Client: The target is dUTP diphosphatase from Desulfovibrionales: MRKIDVNVKFLHEVWKENTLEYATPHSAGLDLRACIDEEDLEISPGERATIPAGIAIEVCDPSMAGYIFSRSGLGTKEGLTVSQGVGVIDPDYRGEIKVSLLNTSNEVRKIQRGQRIAQLVFMPIFQGIINPVEELGSTDRGVGGFGSTGKL

The starting minibinder is: MEALLKFLAEFREGQIVAYNYYKKKVEANRDKFSEETLAQLEGLLEKFKAVLDRMKEVGDSGPKDVAAFEKDIIRFIQLSINIQDDLEELLN

A model of the two together, with the target as the first chain:
């Protein structure tokens, strides 16, 4: 598995009691924890909560970005998922990482201080070299959109 | 490769939860939308489902090229973000 250097600044007491580490040698993500000062936080059905993760990071490879994803147990069992599916942490972002959770269930859900709420994964990013043109090349799809033969 | 396959499966599970949430929200609020907006919302849901199906196809194919598979995963992430951003914009 490819490894990269990541500098981490810990911002909350939760991380004095918990270690930011991979659960196994083959884990793709680091578990982020709810670094709230209250004992818990409630999220009503259909509502969102922005939860501080108590860390700031510096990815020491500018071709790599951090991505925030749902934990499967939290999503499938509790109905709490990362809003818009994934959070992107640009390589130059130095602020505290925050996790936006959407409650997709019909019940009030609680997040306890120190609870694992999301995963942080590092993946390559690509920037486009923008070449303005007057015309685009033709394709079988033309302007037909998504999918084979102009449909999915 | 094993970690990426596990990630894609877990990511897809979370996105299925999101897909079902948006599908229910559109259905529950059909009367609040113009025909044009409703068609846009239903088109986005159709695209979302297609992306979810494609994630399964790619994962089940047993990819061997790590770099190619990483590009596929990044593509799926980008599509998921864009679709959900568009859904949120139309629903609010």
């Amino acid at each position: 598995m490819r490894k990269i250097d990541v500098n981490v600044k810990f911002l909350h007491e939760v991380w004095k009691e918990n270690t930011l580490e991979y659960a196994t040698p083959h884990s793709a993500g680091l578990d982020l924890r709810a670094c709230i000062d209250e004992e818990d936080l409630e999220i009503s059905p259909g509502e969102r909560a922005t939860i501080p993760a108590g860390i700031a990071i510096e990815v020491c490879d500018p071709s790599m970005a951090g991505y925030i994803f749902s934990r499967s147990g939290l999503g499938t069992k509790e109905g709490l998922t990362v809003s818009q599916g994934v959070g992107v942490i640009d390589p130059d972002y130095r602020g505290e990482i925050k996790v936006s959770l959407l409650n997709t269930s019909n019940e009030v859900r609680k997040i306890q201080r120190g609870q694992r709420i999301a995963q942080l994964v590092f993946m390559p990013i690509f920037q486009g070299i923008i070449n303005p043109v007057e015309e685009l090349g033709s394709t079988d799809r033309g302007v037909g959109g998504f999918g084979s033969t102009g449909k999915l | 490769m094993e970690a990426l396959l596990k990630f894609l499966a877990e990511f897809r599970e979370g996105q299925i939860v999101a897909y079902n949430y948006y599908k229910k929200k559109v259905e529950a609020n059909r009367d609040k939308f113009s025909e044009e907006t409703l068609a846009q919302l239903e088109g986005l849901l159709e695209k979302f489902k297609a992306v979810l199906d494609r994630m399964k196809e790619v994962g089940d194919s047993g990819p061997k090229d790590v770099a190619a598979f990483e590009k596929d995963i990044i593509r799926f992430i980008q599509l998921s973000i864009n679709i959900q951003d568009d859904l949120e914009e139309l629903l609010n």

Consultant: Every structure and change in binding here is predicted, not measured.

Client: Is there any binding benefit from changing binder glutamate 70 to glutamine and leucine 91 to methionine?

Consultant: The start has no reliable placement, so its contacts are unknown. No benefit or harm is predicted, and it remains our baseline. Gln70 grazes target Tyr67, Met123 and Pro124; Met91 finds no lasting contact.

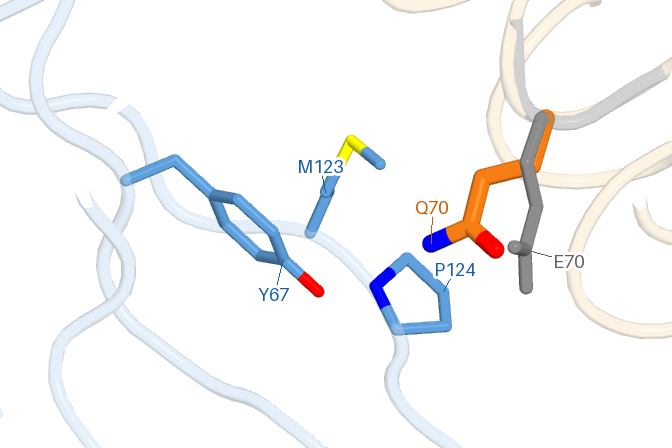
Glutamate 70 to glutamine, with the old side chain gray, the new orange, and target Tyr67, Met123 and Pro124 blue. Each close-up shows one of several predicted models, with close polar atoms joined by dashes; a bond that most other predictions lack is treated as absent in the text.

Client: Would you expect isoleucine 74 to methionine and isoleucine 77 to arginine to help?

Consultant: No, they should hinder engagement. Placement stays uncertain, so contacts cannot explain why.

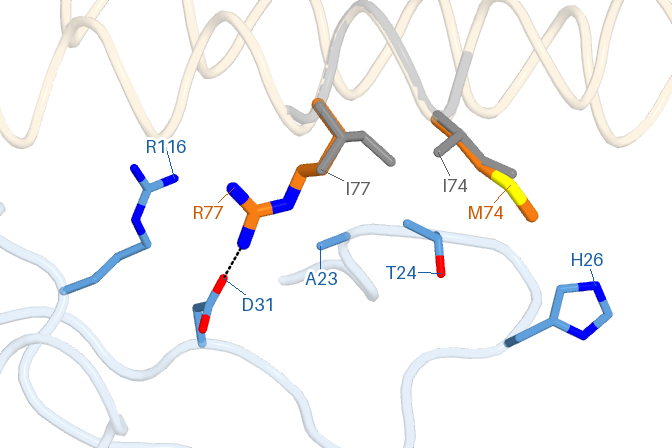
Isoleucine 74 to methionine and isoleucine 77 to arginine, with target His26 and Asp31.

Client: Should tyrosine 22 to histidine with glutamate 88 to leucine be avoided?

Consultant: Yes, predicted binding drops, again without a dependable structure to interpret.

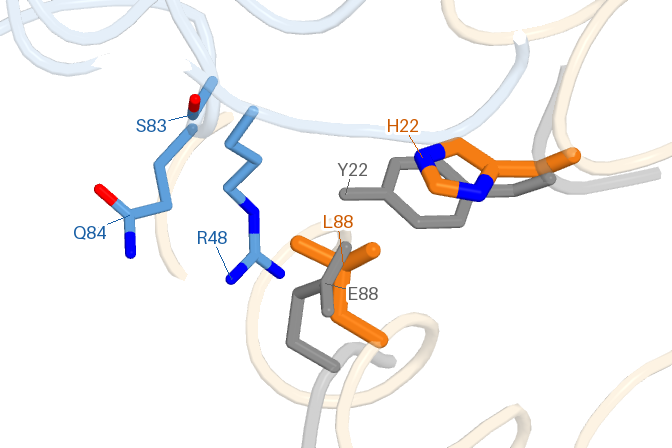
Tyrosine 22 to histidine and glutamate 88 to leucine, with target Arg48 and Gln84.

Client: What's the effect of isoleucine 74 to valine?

Consultant: Neutral, as modelled, so the baseline stands. Val74, in helix 3, only brushes target Tyr67, Met123 and Pro124.

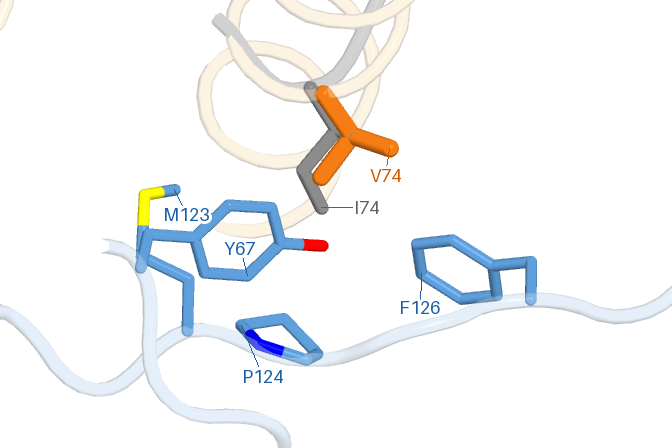
Isoleucine 74 to valine, with target Tyr67, Met123 and Pro124.

Client: Are glycine 14 to asparagine and serine 80 to asparagine tolerated?

Consultant: Yes, and predicted affinity even improves, making this the baseline. Asn14 in helix 1 rests against target Ser70, while Asn80 skims target Gln84. Replacing glycine may steady the helix and add contact surface, though neither substitution is isolated.

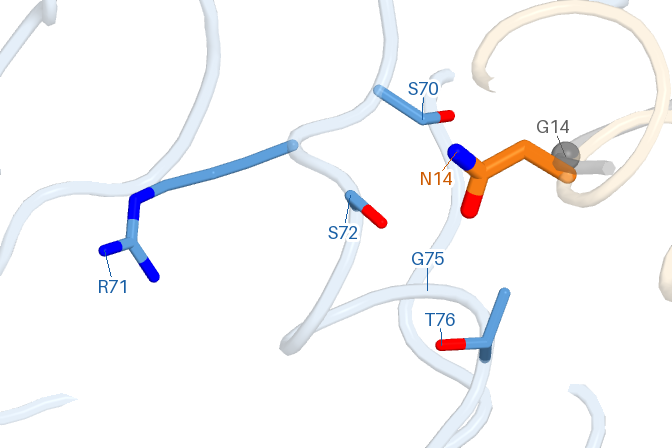
Glycine 14 to asparagine, with target Ser70 and Thr76.

Client: Any benefit from glutamate 2 to leucine and tyrosine 21 to leucine?

Consultant: Glu2 has no stable contact; Tyr21 lies against target Leu102 and Thr104. The pair is a large predicted liability. The binder loses its defined placement, plausibly because leucine cannot replace the broad aromatic ring.

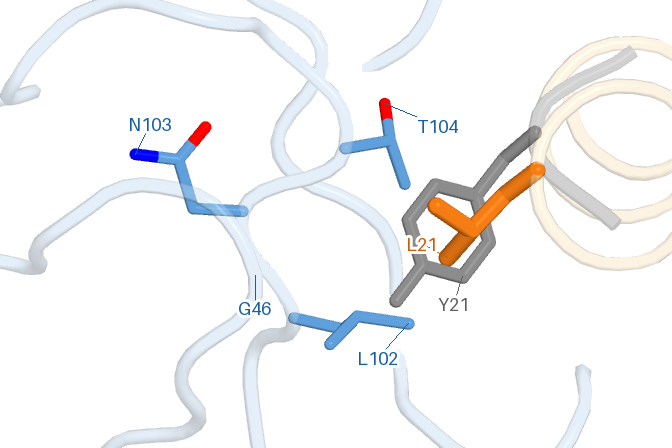
Tyrosine 21 to leucine, with target Leu102 and Thr104.

Client: Would glutamate 2 to aspartate and glutamine 84 to glutamate help engagement?

Consultant: Of these, only binder Gln84 makes contact, touching the target's own Gln84 and hydrogen-bonding to its Gly85 backbone. No, they should hinder it. The binder shifts, leaving Glu84 grazing target His26, Ser27 and Ala28, while helix 1 loses packing against target Ala28, Thr76 and Val86. A charge may suit the original site poorly.

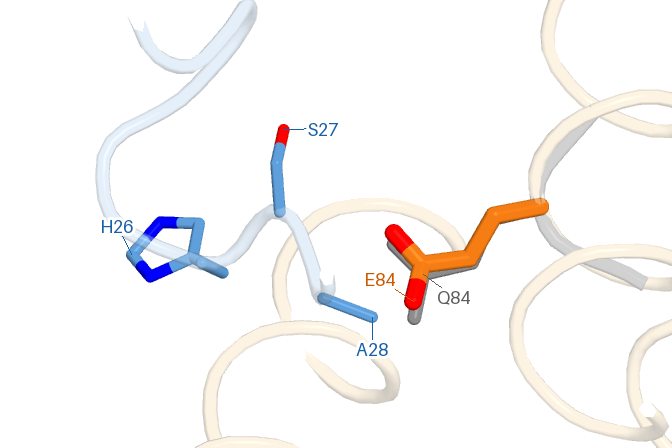
Glutamine 84 to glutamate, with target His26, Ser27 and Ala28.

Client: Should I avoid alanine 3 to tyrosine, lysine 71 to glutamine and isoleucine 81 to lysine?

Consultant: Ala3 touches target His26, Ile81 touches target Val86, and Lys71 has no steady partner. No, together they boost predicted binding and become the baseline. Tyr3, Gln71 and Lys81 meet target Met1, Phe126 and Val86, respectively, and binder Glu10 gains a hydrogen bond to target Gln119. These gains apparently outweigh packing lost by binder Phe11, Ile73 and Ile77.

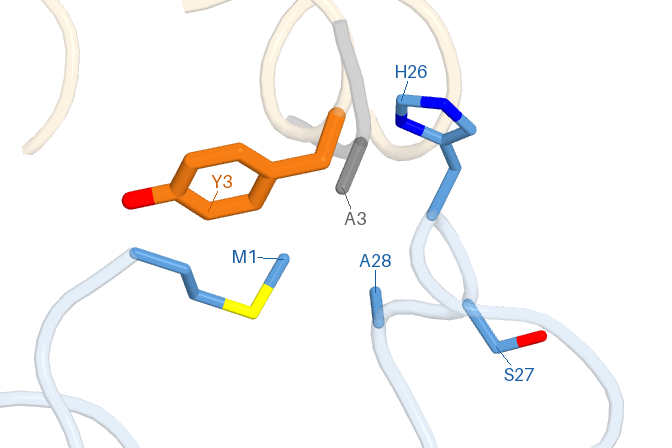
Alanine 3 to tyrosine, with target Met1 and His26.

Client: What's the effect of phenylalanine 7 to leucine? The ring contacts target Ala28, Phe69 and Met123.

Consultant: Positive, by prediction, and it joins the baseline. Leu7 fits against target Ala28, Phe69 and Val121. Binder Phe11 regains target Val86, and binder Glu70 gains a salt bridge to target Arg2, although some other contacts go. The smaller hydrophobic side chain probably lets the helices settle better.

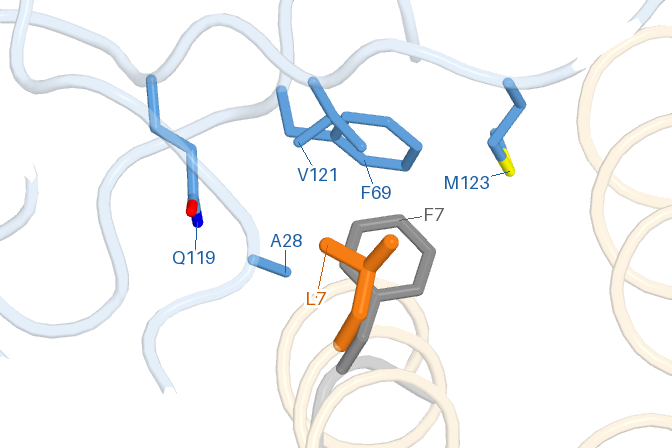
Phenylalanine 7 to leucine, with target Ala28, Phe69 and Val121.

Client: Are leucine 7 to phenylalanine, asparagine 14 to glutamine and glutamate 70 to lysine tolerated?

Consultant: Leu7 occupies that hydrophobic patch, Asn14 meets target Ser70, and Glu70 meets target Arg2 and Pro124. No, predicted affinity falls sharply. No reliable placement remains; the restored bulk and reversed charge could both contribute.

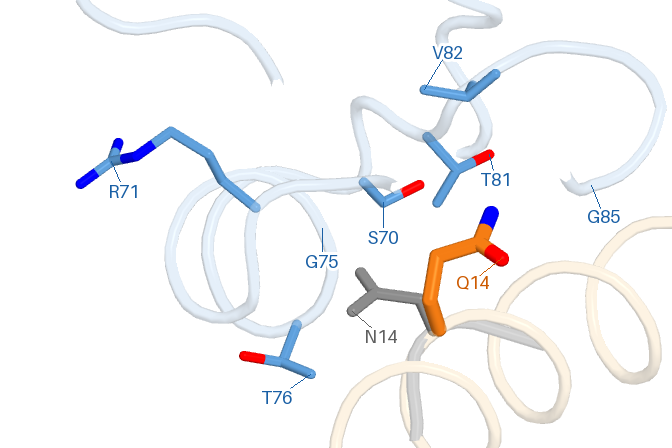
Asparagine 14 to glutamine, with target Ser70, Thr76 and Thr81.

Client: Any benefit from glutamine 15 to serine and glutamate 70 to glutamine? Gln15 grazes target Gly85, and Glu70 has its salt bridge.

Consultant: None; they're a predicted liability. Ser15 loses contact, while Gln70 lies against target Met123 and Pro124 without the bridge. Losing that charge pair may explain the cost, unseen when Gln70 appears in the first design.

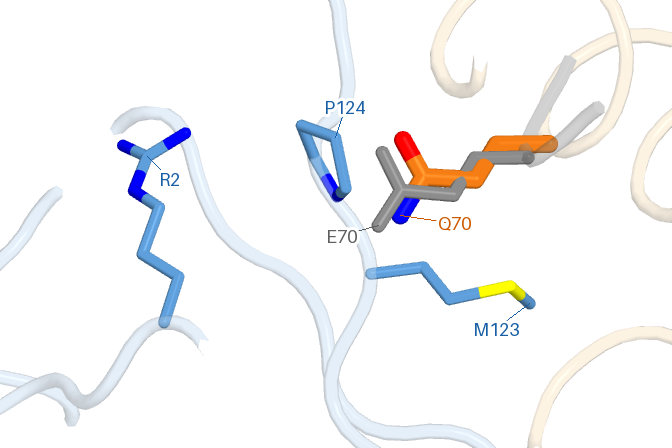
Glutamate 70 to glutamine, with target Arg2, Met123 and Pro124.

Client: Would you expect glutamate 70 to arginine alone to help, at that same contact with target Arg2?

Consultant: No, it should greatly hinder engagement. Placement becomes uncertain, and repulsion between the two arginines is a likely cause.

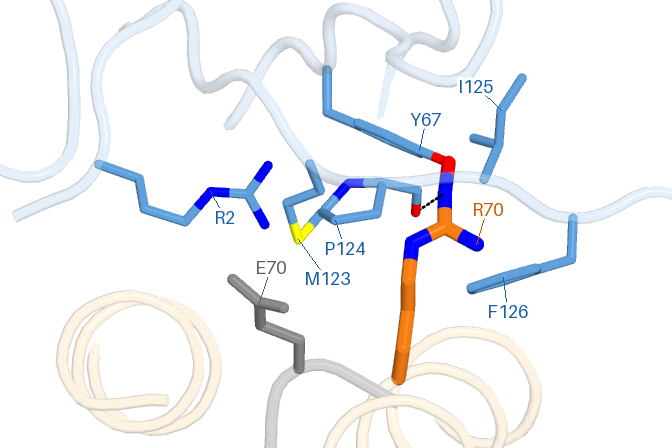
Glutamate 70 to arginine, with target Arg2 and Pro124.

Client: Should leucine 7 to phenylalanine with asparagine 14 to aspartate be avoided? The originals contact the target's Phe69 patch and Ser70.

Consultant: Yes, computed binding drops steeply. Phe7 trades target Ala28 for Met123, and Asp14 hydrogen-bonds to target Ser70 and touches Thr81. But the links to target Gln119 and Arg2 vanish, suggesting that local gains come at the expense of overall fit.

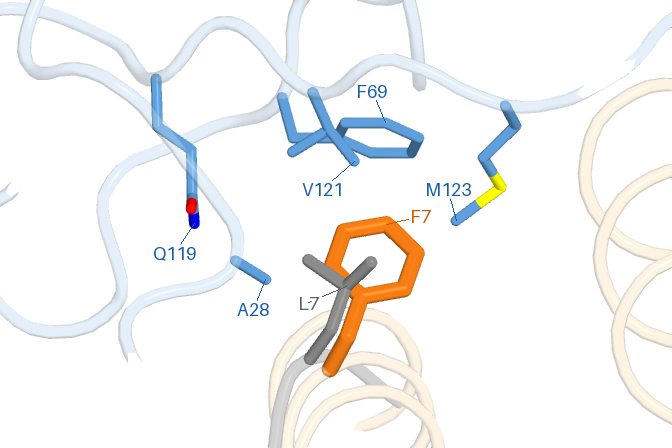
Leucine 7 to phenylalanine, with target Phe69, Val121 and Met123.

Client: Briefly, what's the effect of tyrosine 3 to glutamate, phenylalanine 11 to leucine and valine 17 to isoleucine?

Consultant: Tyr3 touches target Met1 and Ala28; Phe11, target Phe69 and Val86; Val17, target Thr76, Thr81 and Thr104. The prediction is strongly negative. Ile17 adds target Gly75, but Glu3 swaps target Ala28 for His26, Leu11 misses target Val86, and the salt bridge breaks. Losing two aromatic rings may weaken the packing.

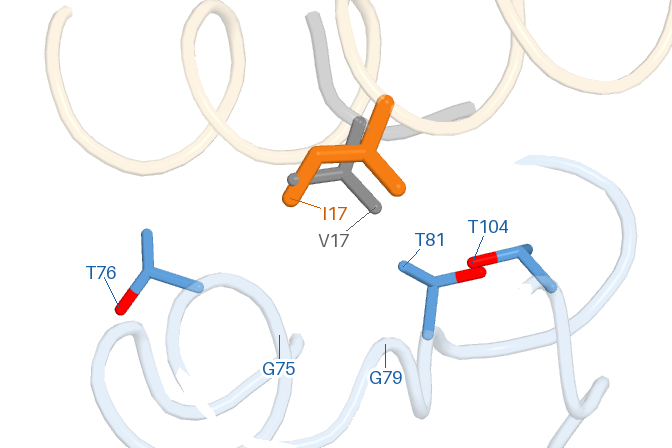
Valine 17 to isoleucine, with target Gly75, Thr76, Thr81 and Thr104.

Client: Are leucine 7 to proline, glutamate 10 to aspartate and glutamine 84 to glutamate tolerated? The originals meet the target's Phe69 patch, Gln119 and Gln84, respectively.

Consultant: No, much predicted affinity is lost, along with any clear placement. Proline probably disrupts helix 1, though the other substitutions may also hurt.

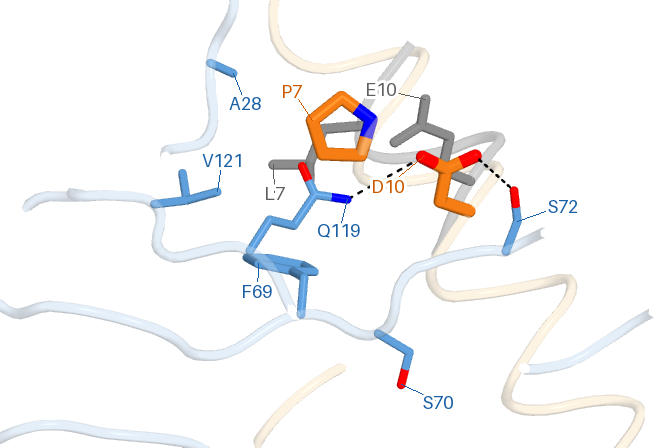
Leucine 7 to proline and glutamate 10 to aspartate, with target Phe69 and Gln119.

Client: Any benefit from glutamate 10 to glutamine and glutamate 70 to leucine? These glutamates pair with target Gln119 and Arg2.

Consultant: None; the design is a modelled liability. Gln10 keeps the hydrogen bond and adds target Ser72. Leu70 contacts target Met123 and Pro124 but cannot form a salt bridge, which seems the likelier cost.

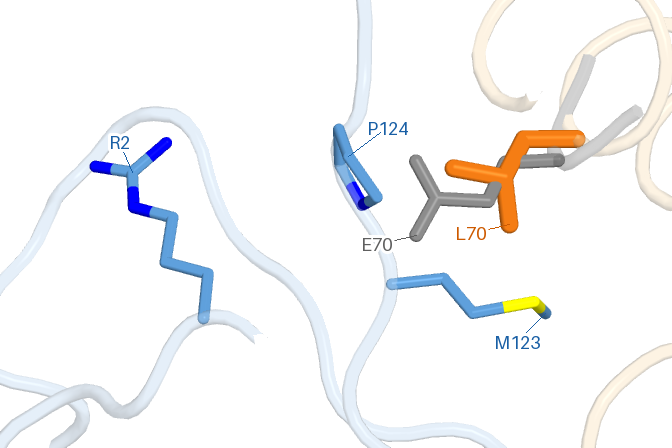
Glutamate 70 to leucine, with target Arg2, Met123 and Pro124.

Client: Would lysine 81 to isoleucine and glutamine 84 to isoleucine help? Both originals touch target Gln84, the lysine only faintly.

Consultant: Yes, they should help, and both are kept. Ile81 meets target Val86, Ile84 lies against target Gln84, and binder Asn14 gains a hydrogen bond to the target's Thr76 backbone. Better nonpolar packing is a plausible reason, with neither substitution isolated.

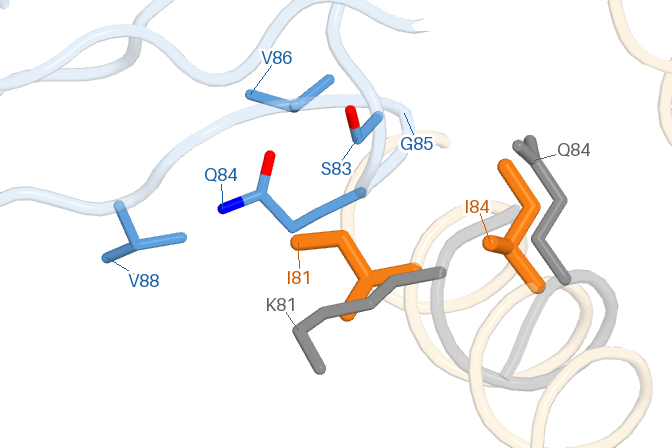
Lysine 81 and glutamine 84 to isoleucine, with target Gln84 and Val86.

Client: Which design is best overall?

Consultant: That one, predicted to bind far better than the start. It carries Tyr3, Leu7, Asn14, Gln71, Asn80 and Ile84, with Ile81 restored: MEYLLKLLAEFRENQIVAYNYYKKKVEANRDKFSEETLAQLEGLLEKFKAVLDRMKEVGDSGPKDVAAFEQDIIRFIQLNINIIDDLEELLN

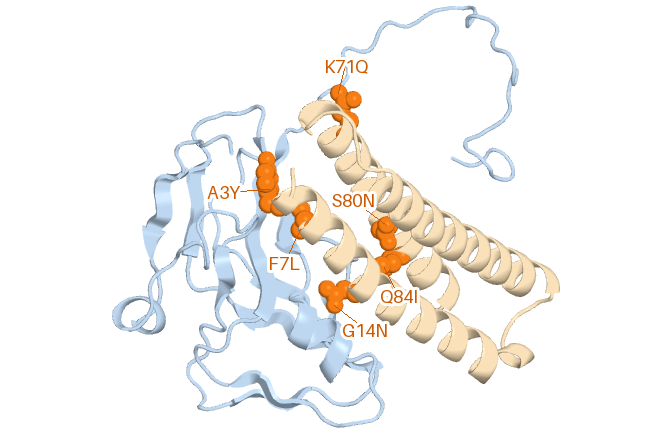
The final complex, target pale blue and binder pale orange, with side chains differing from the start as orange spheres.

Client: What does this target want from a binder?

Consultant: The predictions favor a hydrophobic face across two helices. Helix 1 offers leucine rather than phenylalanine at 7 for target Ala28, Phe69 and Val121, and compact Val17 for target Thr81 and Thr104. Its aromatics at 3, 11 and 21 cover target Met1, Val86 and Leu102, respectively. On helix 3, Ile73 and Ile74 meet target Met123, Ile77 and Ile81 meet target Val86, and Ile84 meets target Gln84.

Polar binder residues complete the face: Glu10 hydrogen-bonds to target Gln119, Asn14 to the target's Thr76 backbone, and Glu88 pairs with target Arg48. Glutamate is favored at 70, although the final model shows it against target Met123 and Pro124 without the Arg2 bridge.

The predictions argue most directly against positive charge at 70. From combined substitutions, they also disfavor proline at 7, aspartate or glutamine at 14, arginine at 77, glutamate at 84, and removing those aromatic rings.